# Variants of a minibinder against a bacterial antibiotic biosynthesis monooxygenase

The target is a bacterial antibiotic biosynthesis monooxygenase: MLKRIWRGWTTPANADAYEELLRSTIFPGIKDRAIPGFVAIELLRRPLDTEVEFVTMMTFTDDNAVINFAGPSKEAVVPPAARKLLSRYETHAAQYELRIG

The starting binder has 65 residues: QYFTKEQAYDYAYAFLGLSRSQLKYLEKYLEENPEIDLSKMSKEELYKELKKLKKVIEKLMKENQ

Co-folded model of the target and the binder:
């Protein structure tokens, strides 16, 4: 099992809209791709002093599943609507092997 | 169940996993085929149409490379 982790930040004013965008369209779209070896997608949210941090955590069965999702480069592509709401975000996602879980 | 026009395209972008260049081909294709209106499709219809559109976009990009 592999975890793919990607962080983005919004202003406090944009946080609810960003979460709703993910809930109503982005995450459903990703789930509906039905990629072989895709297991789950989860969103974590943490308020900071001036920003709200979001973590997108994806679970895949293996490396081929990640390649099926993101291509051989494993590039993190940010949809246009998400780019409008995010103040900043990571240029790369981090991939982890699940050891305990 | 129906999306708003904006929601339909947001969903479509996530479903297709398109790069910026692939989005350009999608926009051109939809402009040339106005009978295709994603905002008027049910979620089930949209799913089927997007699978077709992904193949079309991939073909168009090969022809123009």
């Amino acid at each position: 099992m592999l975890k793919r982790i990607w962080r983005g930040w919004t202003t406090p004013a944009n946080a609810d809209a960003y979460e709703e965008l993910l809930r109503s369209t982005i995450f459903p779209g990703i789930k509906d791709r039905a990629i072989p070896g895709f297991v789950a997608i989860e969103l974590l949210r943490r308020p900071l002093d001036t920003e709200v941090e979001f973590v997108t955590m994806m679970t895949f069965t293996d490396d081929n599943a990640v390649i099926n999702f993101a291509g051989p480069s494993k590039e993190a592509v940010v949809p246009p609507a998400a780019r409008k709401l995010l103040s900043r975000y990571e240029t790369h996602a981090a991939q982890y092997e699940l050891r305990i879980g | 169940q129906y999306f708003t026009k904006e929601q339909a395209y947001d969903y479509a972008y996530a479903f297709l996993g398109l790069s910026r260049s692939q989005l350009k081909y999608l926009e051109k294709y939809l402009e040339e085929n106005p009978e295709i209106d994603l905002s008027k499709m049910s979620k089930e219809e949209l799913y089927k149409e997007l699978k077709k559109l992904k193949k079309v976009i991939e073909k168009l990009m090969k022809e123009n490379q």

Every structure and outcome here comes from computed predictions, and none has been measured.

1. Is the variant with F15G and Y47A predicted to be a stronger binder? In the starting binder, F15 in helix 1 lies against target G29, D32 and R33, with a backbone hydrogen bond to R33, while Y47 in helix 3 grazes target D32. No, it is predicted to be far weaker, and the start remains the incumbent, the best design so far. The candidate has no reliable placement on the target. Losing two aromatic rings probably removes useful packing, though the blame cannot be divided between the edits.

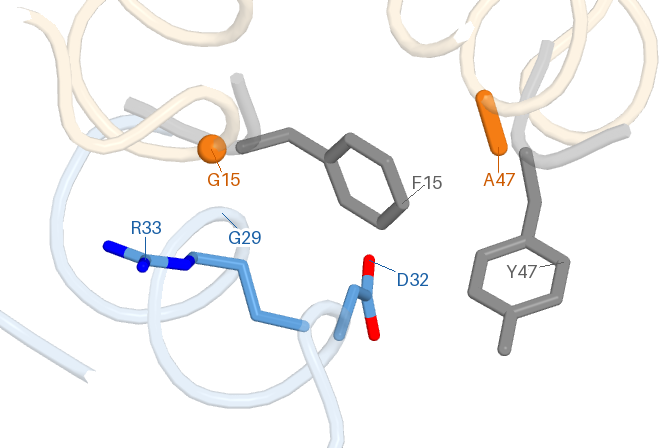
F15G and Y47A near target G29, D32 and R33, with old side chains gray, new ones orange and target residues blue. The close-ups each come from a single predicted structure, whose polar contacts are dashed; the text goes by what most predictions agree on, which may be fewer bonds.

2. How would you describe the impact of L18M on binding? Binder L18 sits in a loop and only brushes target V77. Negative, the prediction says, so the incumbent stays. No dependable pose emerges, and so faint an original contact does not explain why.

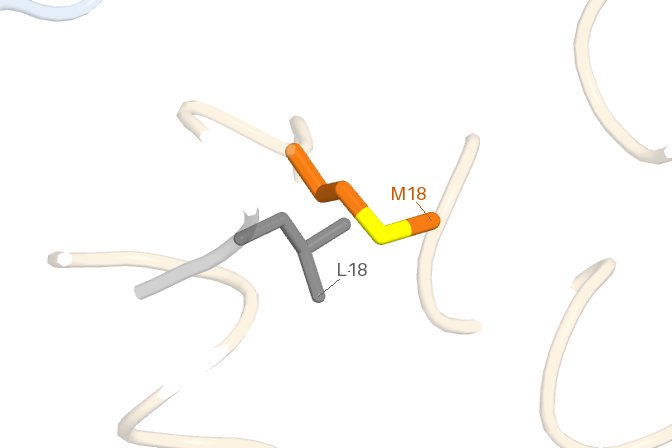
L18M, with no target residue close enough to be drawn.

3. Do Y9F and S19N reduce the binder's affinity for the target? Neither Y9 in helix 1 nor S19 in the following loop has a steady target contact. No, predicted affinity increases, and this candidate becomes the incumbent. Binder F9 now rests on target P80, and N19 skims target E75 and V77. Elsewhere, binder F3 reaches target T25, binder E6 forms a salt bridge with target K84, and binder D10 trades target L21 and T25 for P79. Helix 1 seems to settle differently, but neither edit can take the credit alone.

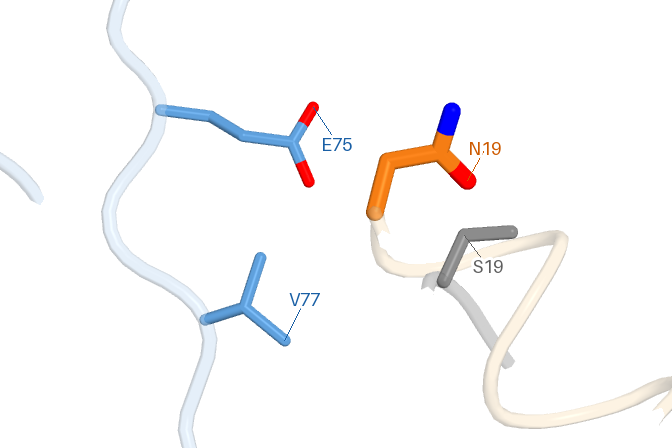
S19N beside target E75 and V77.

4. Do Q7R and L23M tend to improve or spoil binding? Binder Q7 in helix 1 lightly touches target S24 and T25, and binder L23 in helix 2 leans on target P80. They seem to do neither in the prediction, and are not kept. Binder R7 meets target L21 and hydrogen-bonds to S24, while binder M23 spans target P79 and P80. Added contacts need not mean a better design.

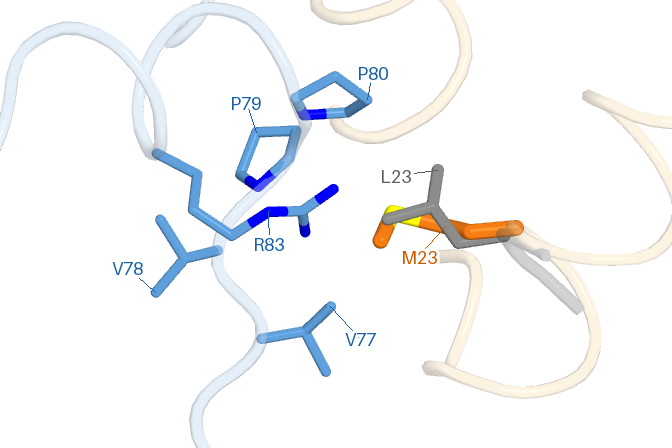
L23M beside target V77, V78, P79, P80 and R83.

5. Is the Y11R variant a stronger binder? Y11, in binder helix 1, lies over target T25 and G29 and hydrogen-bonds to D32. No, it is predicted to be much weaker, and is dropped. It finds no convincing pose. Arginine could in principle pair with target D32, but a flexible, charged chain probably cannot replace a flat ring over the patch of helix that glycine leaves exposed.

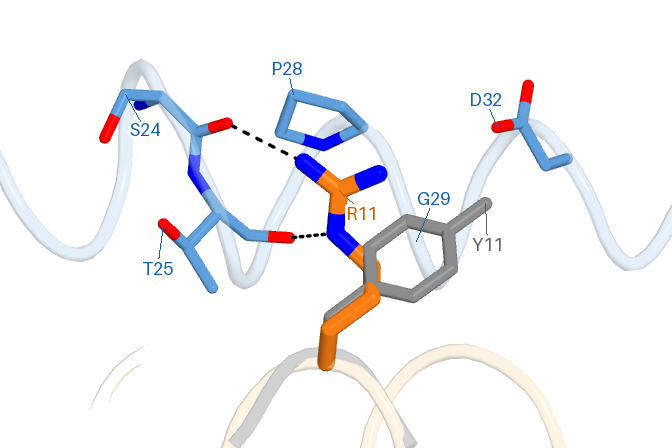
Y11R beside target S24, T25, P28, G29 and D32.

6. What impact would you expect Y47W to have on binding? In the incumbent, Y47 hydrogen-bonds to target D32. Negligible, according to the prediction, so tyrosine stays. Binder W47 rests against target D32 without the hydrogen bond. Helix 1 regains its earlier contacts around target L21 and T25, while binder F3, E6 and F9 lose theirs, and these changes may roughly cancel.

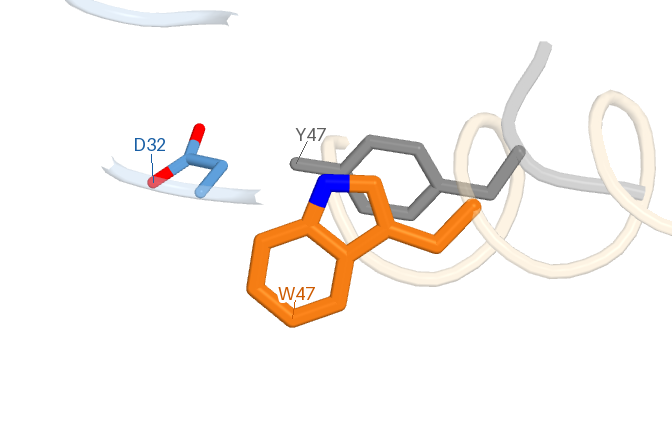
Y47W beside target D32.

7. Does F15D reduce the binder's affinity? The ring of binder F15 sits against target D32 and R33. Yes, predicted affinity falls sharply, and the incumbent stands. The candidate cannot be placed with confidence. This single edit shows that position 15 matters in its own right, probably because aspartate both removes a broad nonpolar surface and brings a negative charge toward target D32.

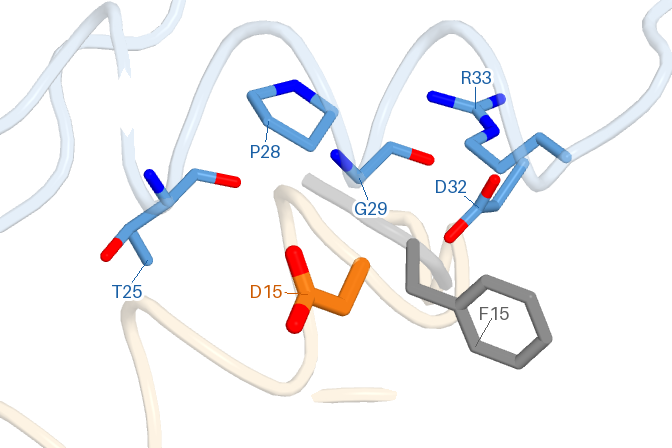
F15D beside target T25, P28, G29, D32 and R33.

8. Would you say R20K tends to improve or spoil binding? R20, in binder helix 2, holds target E75 through a salt bridge and a backbone hydrogen bond, and also hydrogen-bonds to the backbone of target A76. It tends to spoil predicted binding, so arginine stays. K20 has no steady target contact, binder F9 loses target P80, and binder D10 loses target P79 and its hydrogen bond to A81. In this incumbent, arginine's forked end may secure the target loop better than lysine's single amine.

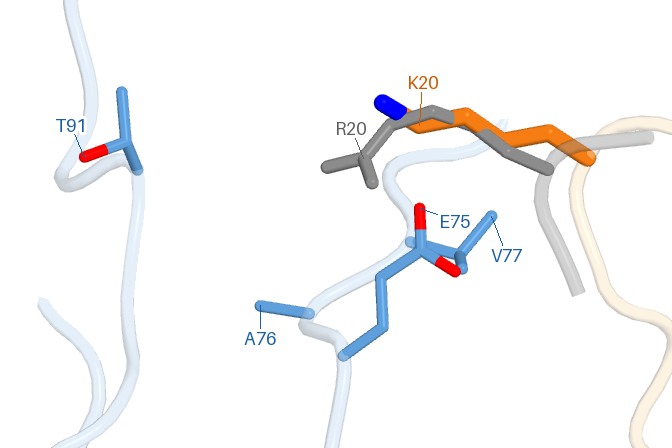
R20K with target E75, A76, V77 and T91.

9. Is the candidate with Y11K and F15H a stronger binder? Binder Y11 covers target T25 and G29 and hydrogen-bonds to D32, while binder F15 meets target D32 and R33. No, it is modelled as a weaker binder and set aside. K11 keeps only target T25, and H15 touches only target G29. Neither holds target D32 any longer, which may explain the loss, although the two edits are not tested separately.

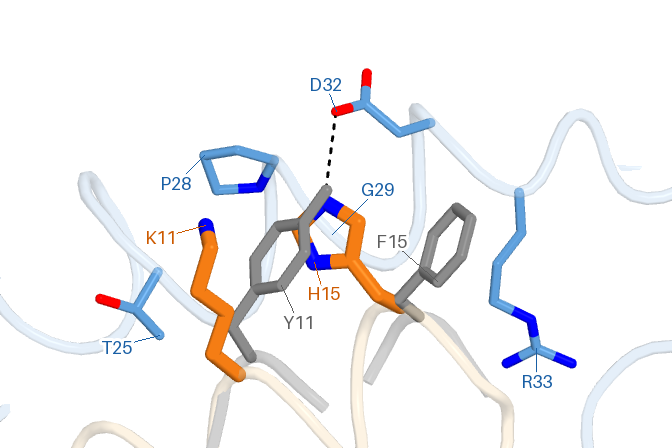
Y11K and F15H beside target T25, P28, G29, D32 and R33.

10. How would you describe the impact of F9K with D10Y? Binder F9 rests on target P80. Its neighbor D10 nestles against target I26, P79 and A81 and hydrogen-bonds to the backbone of A81 and A82. Strongly negative, by prediction, and both edits are discarded. No trustworthy pose results. Aspartate suits the start of a target helix, where backbone amides are free to donate hydrogen bonds, and bulky tyrosine is unlikely to fill that role. Losing the ring at binder position 9 may also contribute.

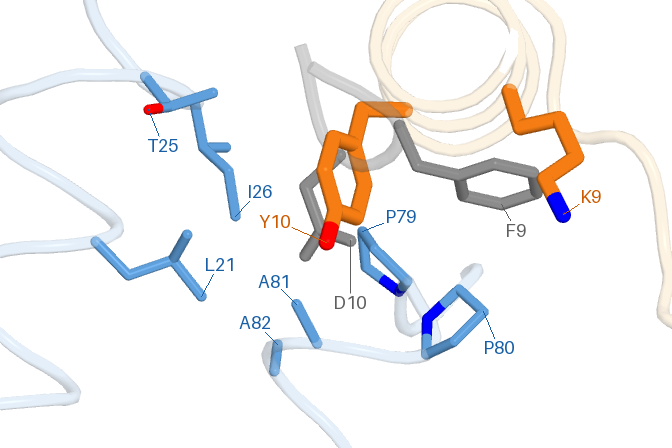
F9K and D10Y with target L21, T25, I26 and P79 through A82.

11. Do A14T and F15N reduce affinity for the target? Binder A14, in helix 1, tucks against target I26 and G29, and binder F15 contacts target D32 and R33. Yes, computed affinity drops steeply, leaving the incumbent in place. The bound arrangement becomes uncertain. Branched threonine may crowd a space that fits alanine, but the loss of the F15 ring could be enough by itself.

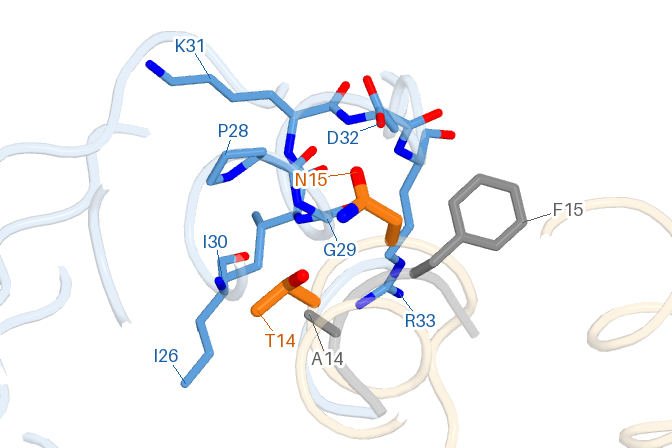
A14T and F15N, laid onto the earlier design's pose, with target I26 and P28 through R33.

12. Does L23M on its own tend to improve or spoil binding? Binder L23 lies against target P80. It seems to do neither in the prediction, and leucine is retained. M23 contacts target V77 and P79 instead, and binder R20 adds packing against target E75. One nonpolar contact apparently substitutes for another, consistent with candidate 4.

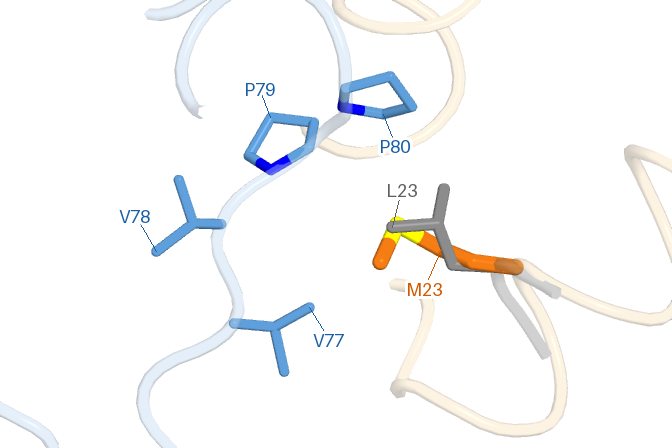
L23M beside target V77, V78, P79 and P80.

13. Is the Y13V variant a stronger binder? Y13, in binder helix 1, presses against target V77 and P79 and hydrogen-bonds to the backbone of V77. Yes, it is predicted to be far stronger, and becomes the incumbent. V13 keeps only the contact with target P79, while binder R20 gains packing against target E75. A smaller side chain may let the target loop sit more comfortably, though the contacts alone do not account for so large a gain.

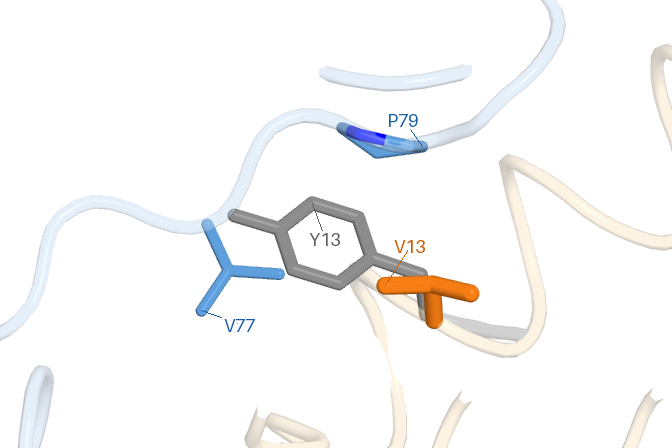
Y13V beside target V77 and P79.

14. What is the likely impact of L18I with L23V? Binder L18 just reaches target V77, and binder L23 leans on target P80. Strongly negative, the prediction says, so both leucines stay. I18 still grazes target V77, but V23 has no steady target contact, and binder Y47 loses its hydrogen bond to target D32. Valine may be too short to reach where leucine and methionine do. Position 18 could share the blame, since L18M alone is unfavorable.

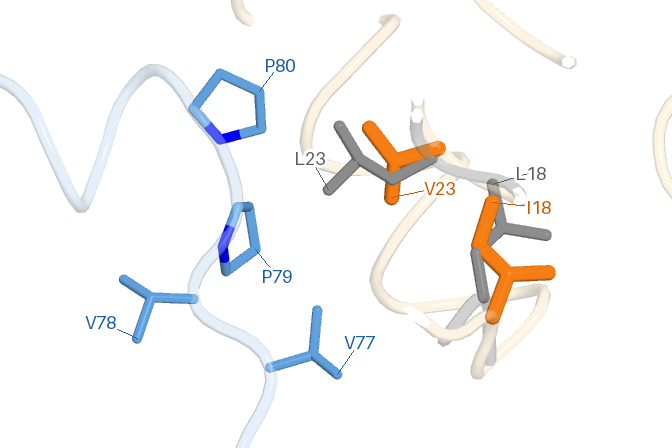
L18I and L23V with target V77, V78, P79 and P80.

15. Does F9W reduce the binder's affinity? Binder F9 lays its ring on target P80. Yes, modelled affinity decreases greatly, and phenylalanine is kept. W9 makes no lasting target contact, binder F3 leaves target T25, and binder D10 shifts from target I26 and P79 to L21 and T25. Tyrosine also lacks a steady contact here in the starting design, so rings larger or more polar than phenylalanine's may fit poorly.

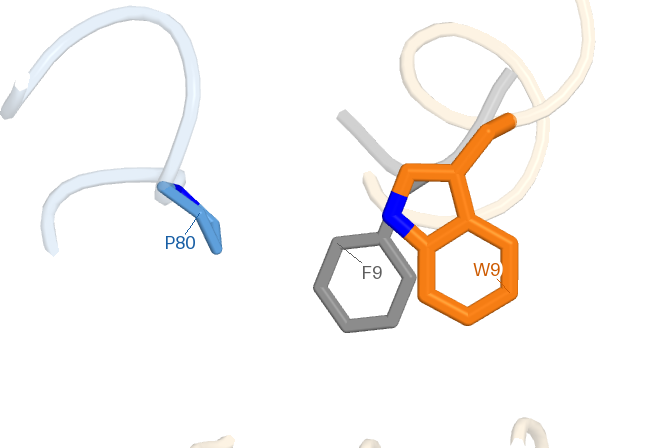
F9W beside target P80.

16. Would you expect Y47K to improve or spoil binding? Binder Y47 touches target D32 and hydrogen-bonds to it. It tends to improve predicted binding, and this candidate becomes the incumbent. K47 lies against target D32 without the hydrogen bond, and binder R20 gains contact with target V77. A positive charge near the aspartate plausibly helps where neutral tryptophan makes no difference, although K47 shows no salt bridge.

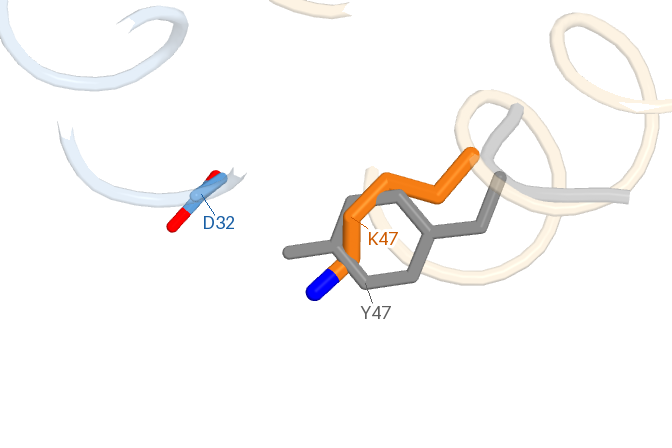
Y47K beside target D32.

17. Does R20K make a stronger binder now that V13 and K47 are present? Binder R20 lies against target E75 and V77, forms a salt bridge with E75 and hydrogen-bonds to the backbone of A76. No, it is predicted to bind about as well, and the incumbent stays. K20 gives up target A76 and V77 but keeps the packing and salt bridge with E75. That retained charge pair may be why the edit is tolerated here and costly in candidate 8.

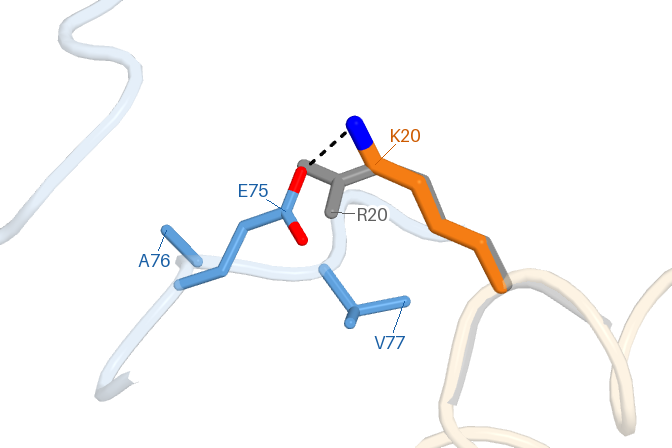
R20K beside target E75, A76 and V77.

The best design overall is candidate 16, which carries Y9F, Y13V, S19N and Y47K. Its interface is modelled with confidence, and it is predicted to bind far better than the start.

Its sequence is: QYFTKEQAFDYAVAFLGLNRSQLKYLEKYLEENPEIDLSKMSKEELKKELKKLKKVIEKLMKENQ

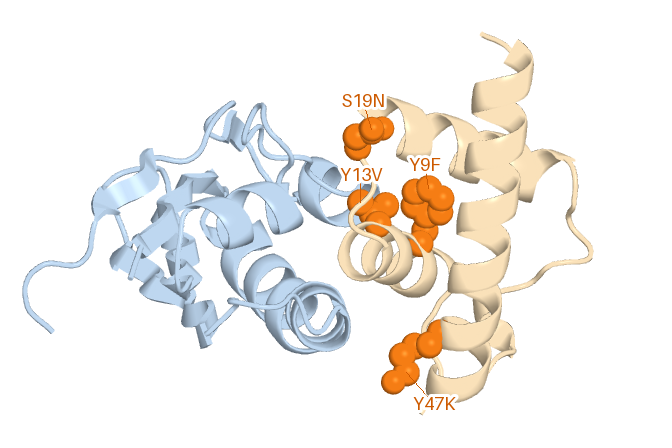
The whole final complex, with the target pale blue, the binder pale orange and the side chains that differ from the start as orange spheres.

Along the target helix bearing T25, I26, G29 and D32, the predictions favor aromatic rings at binder positions 11 and 15. Small A14 fits beside them, though it is never edited alone, and binder F3 adds contact with target T25. Positive charge appears to suit the surroundings of target D32, where binder K43 forms a salt bridge and K47 lies alongside.

Along the target stretch from E75 to K84, the predictions favor compact valine at binder position 13, phenylalanine at 9, and leucine or methionine at 23, all near target P79 and P80. Polar contacts surround this patch: binder D10 meets the backbone of target A81 and A82, binder E6 pairs with target K84, and binder R20 pairs with target E75, more dependably than lysine does.

The predictions argue against arginine at binder position 11, aspartate at 15, tryptophan at 9, bulky tyrosine at 13 and methionine at 18. Paired edits also suggest caution about enlarging binder D10 or A14 and about shortening L23.